Researcher: The target is a hemerythrin-like domain-containing protein from the Terrabacteria group.

Target sequence: MTTLTQPLRDEHKELFPFVDQIRQAADLIGDAPVAEILRGVEEVYDFLAHHLKPHAEAEEAALYPVVQKVLGSPDATKTMSRDHVEVGRYIEELATLKKDIGGATLTAEQVKSLRRVLYGVYALVKLHFAKEEEVYLPILDRRLTPESAQEMFEAMEDAAHKAKHAAHDR

Starting binder: SIEELAKKAKELLKELKKIQKKNPDDLGDLEDFIDNLEDDIEQMVKFFFPKKVQKSMKEFYEELIKLYQ

Modeller: Every structure and outcome here is a computed prediction, untested by experiment.

Researcher: In the first trial, does D26→E sacrifice binding strength? This binder loop aspartate forms a salt bridge with target R115.

Modeller: No, predicted strength is preserved. Glutamate lies against target R115 and R116 without the bridge, which seems dispensable. The starting design remains the current lead.

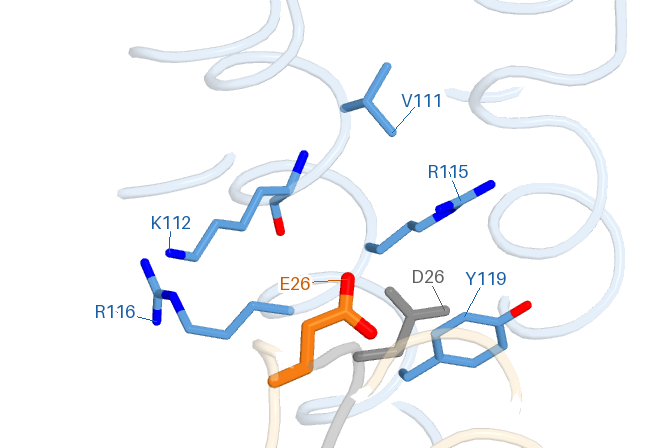
D26→E beside target R115 and R116, with the old side chain gray, the new one orange and target residues blue. Throughout, dashed lines are the polar contacts of just the one model drawn; the description keeps to bonds found in a majority of the models.

Researcher: What is the expected outcome of D40→S? In the binder's second helix, D40 hydrogen-bonds to target T79 and pairs with R82 and K131.

Modeller: Probably diminished binding, so D40 stays. Serine only hydrogen-bonds to target K131, and binder N36 loses its contacts too. That basic pair likely needs a negative partner.

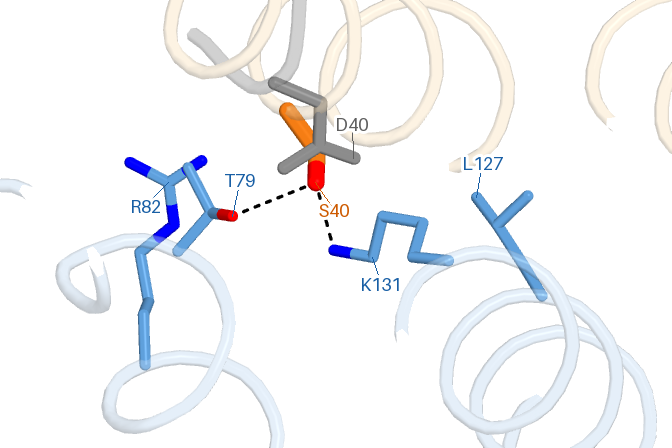
D40→S with target T79, R82 and K131.

Researcher: Is E15→D + D29→K + F47→M an improvement or a regression? Binder E15 engages target R23 and Y122, D29 engages Y90 and R116, and F47 covers S73, D75 and A76.

Modeller: A predicted regression, so it is dropped. D15 keeps its polar bonds but not its packing, K29 loses the hydrogen bond and salt bridge, and M47 leaves target S73. Any of these could contribute.

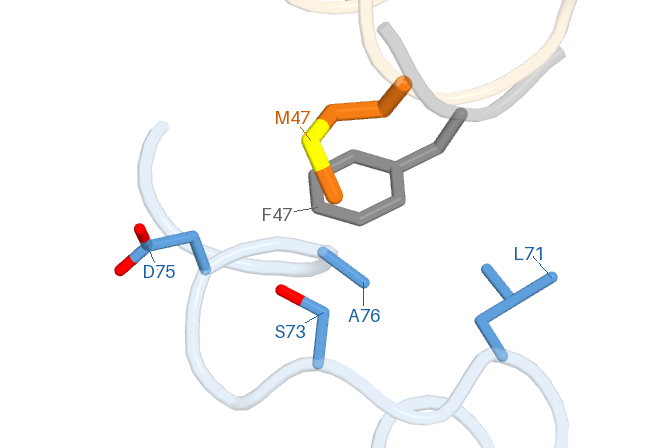
F47→M with target S73, D75 and A76.

Researcher: How does L12→Y compare with the current lead in affinity? This leucine in the binder's first helix rests against target K126.

Modeller: It is predicted to fall far short, and no reliable bound arrangement emerges. The ring may be too bulky here, so leucine stays.

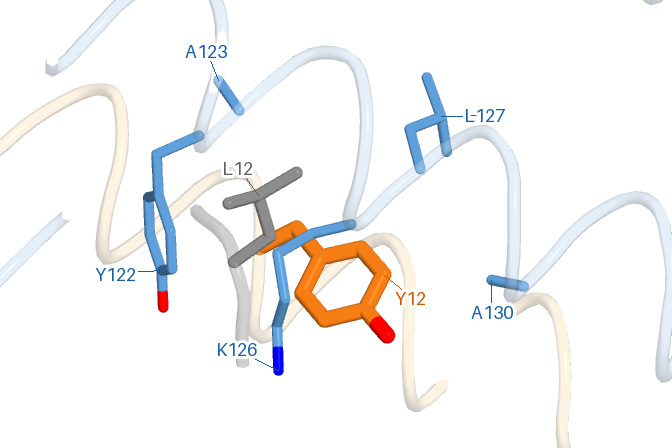
L12→Y with target A123, K126 and L127.

Researcher: Tell me whether S1→A + E4→D + D40→N affects binding. Binder S1 hydrogen-bonds to target E134, E4 sits near that same acid, and D40 bridges R82 and K131.

Modeller: It seems to: predicted binding weakens sharply, ruling the set out. A1 and D4 still touch target E134, while N40 hydrogen-bonds to T79 and K131 without salt bridges. As with serine, I suspect the missing charge, though the mutations aren't separated.

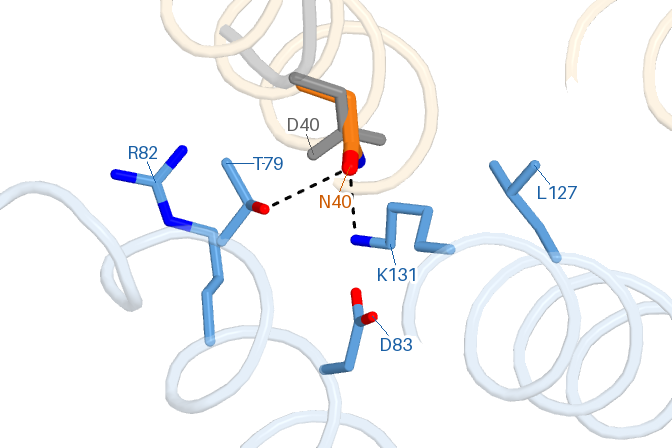
D40→N with target T79, R82 and K131.

Researcher: Does F33→L cost binding strength? This ring in the binder's second helix sits against target A123 and L127.

Modeller: No, modelled strength holds, and the current lead stands. Leucine retains target L127, suggesting a smaller hydrophobic group suffices.

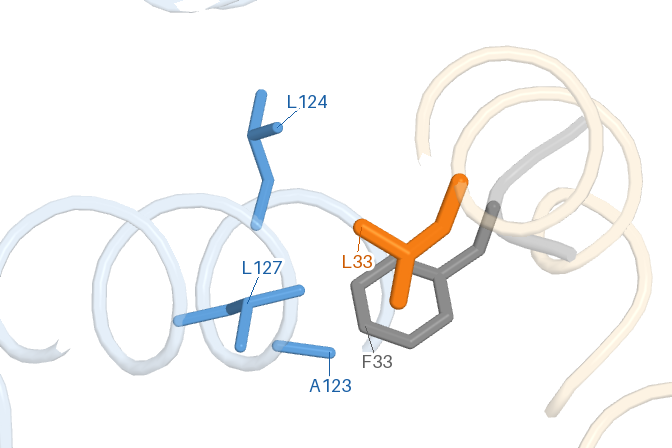
F33→L with target A123, L124 and L127.

Researcher: What should we expect from K8→N + D26→Q + N36→D? Binder K8 pairs with target E134, D26 with R115, and N36 hydrogen-bonds to R82 and E86.

Modeller: Probably much weaker binding, so none is kept. The binder shifts, N8 and Q26 lose steady contact, and D36 sits near negatively charged target E86. Lost attraction and new repulsion plausibly combine.

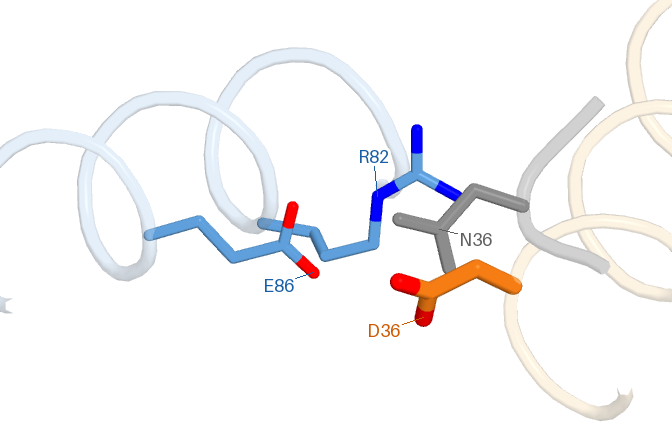
N36→D with target R82 and E86.

Researcher: Is S1→P a step forward or back? The binder's first residue makes backbone hydrogen bonds with target E134.

Modeller: Neither; it is predicted to perform on par and isn't adopted. Proline only grazes target E134, so those terminal bonds appear to matter little.

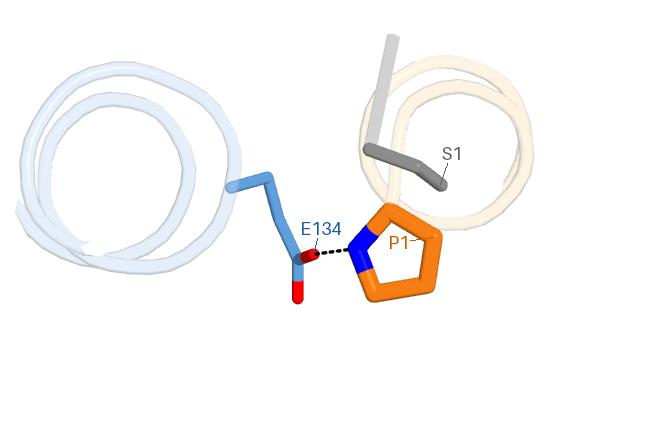
S1→P beside target E134.

Researcher: How does N23→Y compare in affinity? This binder loop asparagine just brushes target R115.

Modeller: It outperforms the starting design in the predictions and becomes the current lead. Tyrosine hydrogen-bonds to target D31 and lies against R115 and Y119, while binder L27 also meets Y119. The ring probably covers surface that asparagine leaves unused.

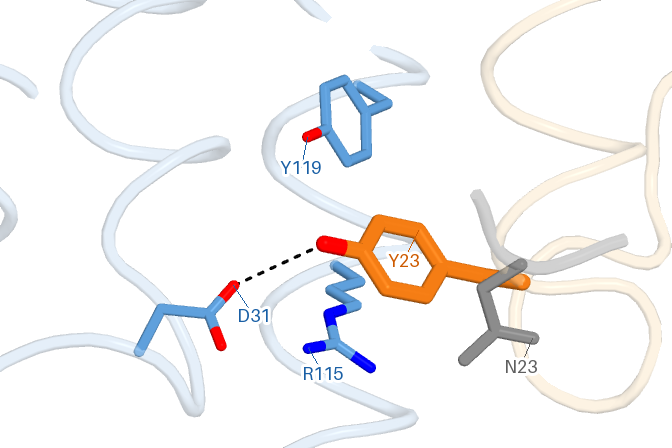
N23→Y with target D31, R115 and Y119.

Researcher: Does L12→D + E15→K + F48→R affect binding? Binder L12 now touches target A123, K126 and L127, E15 pairs with R23, and loop residue F48 covers L71, V135, Y136 and I139.

Modeller: It seems to: predicted binding collapses, and the set is discarded. The binder docks differently, with none of the new residues in steady contact. Charges on hydrophobic surfaces and lysine facing arginine are all plausible causes.

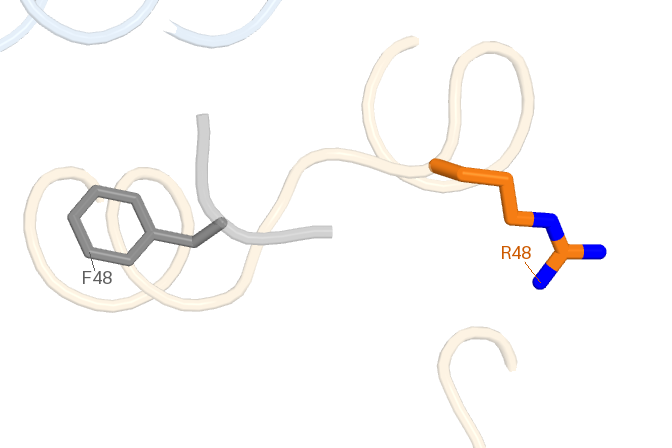
F48→R with the old binder superimposed and no target residue near enough to draw.

Researcher: Does I19→K give up binding strength? In the binder's first helix, I19 touches target R23 and Y119.

Modeller: No, computed strength is about the same, leaving the current lead in place. Lysine still lies along target Y119 and pairs with D27, perhaps offsetting the lost packing.

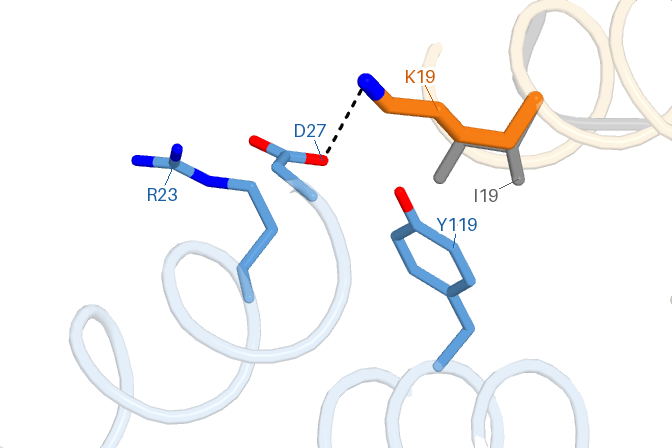
I19→K with target R23, D27 and Y119.

Researcher: What is the likely outcome of F33→K, at the binder ring that contacts target A123 and L127?

Modeller: Probably diminished binding, so F33 stays. Lysine leaves both and merely skims target Y90. Since leucine is tolerated, hydrophobicity seems to matter more than aromaticity.

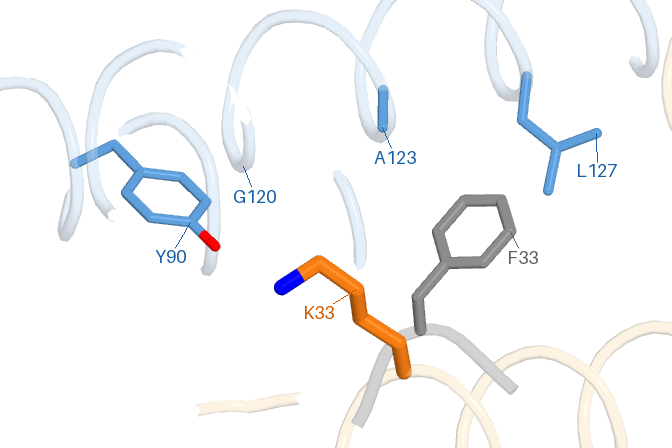
F33→K with target Y90, A123 and L127.

Researcher: Is L12→I an improvement or a regression? Binder L12 nestles against target A123, K126 and L127.

Modeller: Neither in the predictions, so leucine remains. Isoleucine keeps the same partners. Given the tyrosine result, this spot seems to suit a medium aliphatic side chain.

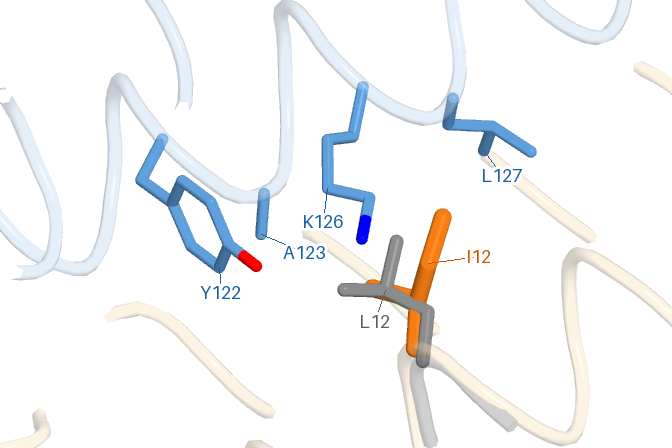
L12→I with target A123, K126 and L127.

Researcher: How does D39→E + F48→G + Y61→L compare in affinity? Binder D39 grazes target T79 and R82, F48 covers the patch around V135, and third-helix Y61 has no steady contact.

Modeller: It is predicted to fall short and is set aside. The binder sits differently, with E39 pairing with target K78 and neither G48 nor L61 engaged. Losing the hydrophobic ring is a likely, though unisolated, cause.

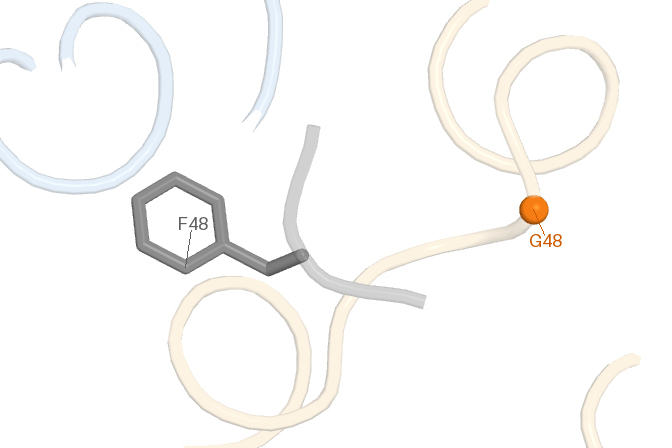
F48→G with the old binder superimposed and no target residue close enough to show.

Researcher: Tell me whether A9→L + G28→D + Q43→E affects binding. Binder A9 brushes target L127, loop residue G28 has no steady partner, and second-helix Q43 rests on T79.

Modeller: It seems to: predicted binding improves, making this the current lead. E43 hydrogen-bonds to target T79, Y136 and the backbone of K78 and T79. L9 and D28 only graze target L127 and K112, while binder K8 gains a bridge to E133. Carboxylates accept backbone hydrogen bonds well, which may help, but credit belongs to the set.

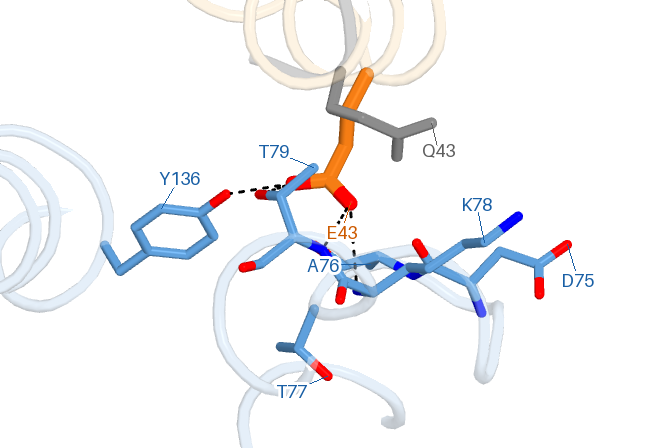
Q43→E with target K78, T79 and Y136.

Researcher: Does K8→A + Y23→N + D40→S sacrifice strength? Binder K8 pairs with target E133 and E134, Y23 engages D31, R115 and Y119, and D40 bridges R82 and K131.

Modeller: Yes, predicted strength drops steeply, so the current lead holds. A8 hardly reaches target A130, while N23 and S40 hydrogen-bond to R115 and K131 respectively. The lost salt bridges and ring packing probably add up.

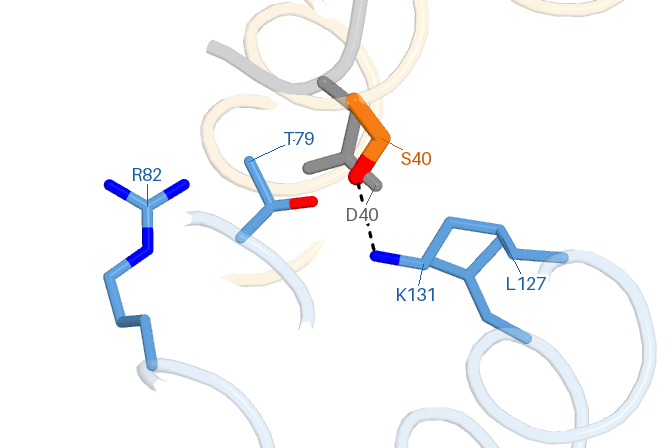
D40→S with target T79, R82 and K131.

Researcher: What is expected of K8→A + Y23→F + E42→K? Binder K8 bridges those target glutamates, Y23 hydrogen-bonds to D31, and E42 has no steady partner.

Modeller: Probably diminished binding, so it isn't kept. A8 loses its bridges, F23 keeps target R115 and Y119 but not D31, and K42 stays unengaged. Either lost polar interaction could matter.

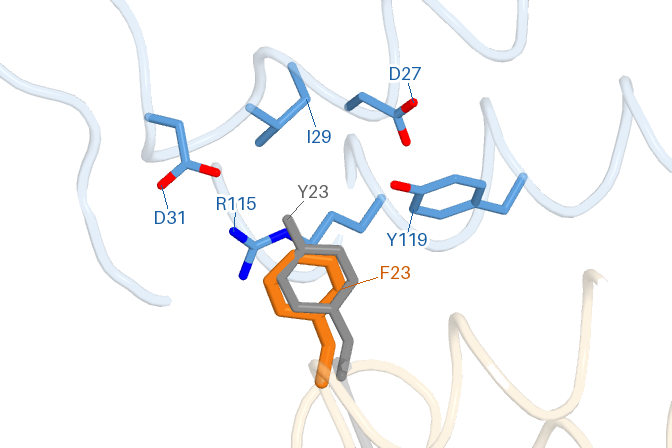
Y23→F with target D31, R115 and Y119.

Researcher: Is Y23→F + F47→K + L67→E an improvement or a regression? Binder Y23 engages target D31, R115 and Y119, F47 covers S73, D75 and A76, and third-helix L67 makes no steady contact.

Modeller: Neither; it is predicted to be on par and isn't adopted. F23 keeps its packing, while K47 and E67 have no steady partners. The hydroxyl at 23 and ring at 47 look dispensable, which points to K8→A, or possibly E42→K, for the previous loss.

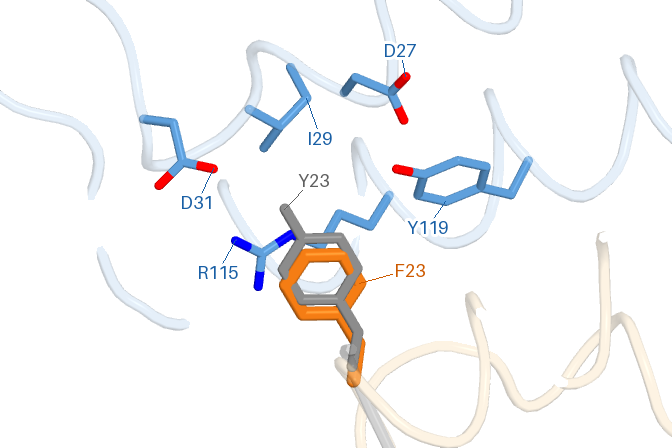
Y23→F beside target D31, R115 and Y119.

Researcher: Which design is best overall, and what does this target want?

Modeller: The best carries A9→L + N23→Y + G28→D + Q43→E and is predicted to bind far better than the start, with a confidently modelled interface.

Its sequence is: SIEELAKKLKELLKELKKIQKKYPDDLDDLEDFIDNLEDDIEEMVKFFFPKKVQKSMKEFYEELIKLYQ

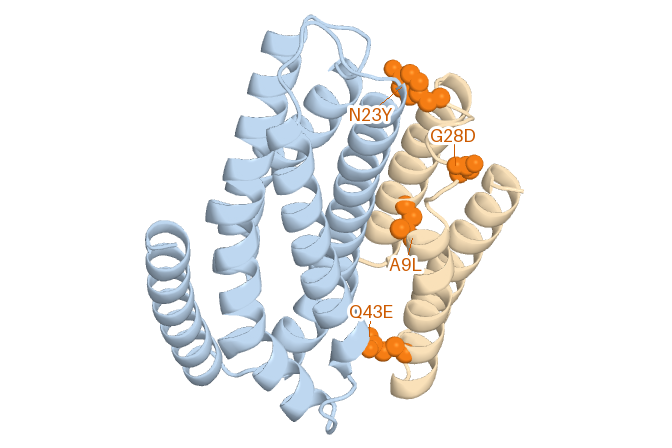
The whole final complex, with the target pale blue, the binder pale orange and side chains that differ from the start as orange spheres.

Modeller: The predictions favor an acid at binder position 40 for target R82 and K131, and an aromatic ring at 23 against R115 and Y119. They favor a medium aliphatic residue at 12 and a hydrophobic one at 33, both near target L127. Target L71, V135, Y136 and I139 also seem to want hydrophobic cover, supplied initially by binder F48 and in the final model by F49.

With evidence only from combined mutations, they favor binder K8 for target E133 and E134, E15 for R23, and E43 for the backbone around T79. Binder positions 1, 19 and 26 look more forgiving. The predictions argue against neutralizing binder D40, placing tyrosine at 12, or putting charges on the hydrophobic contacts at 12, 33 and 48.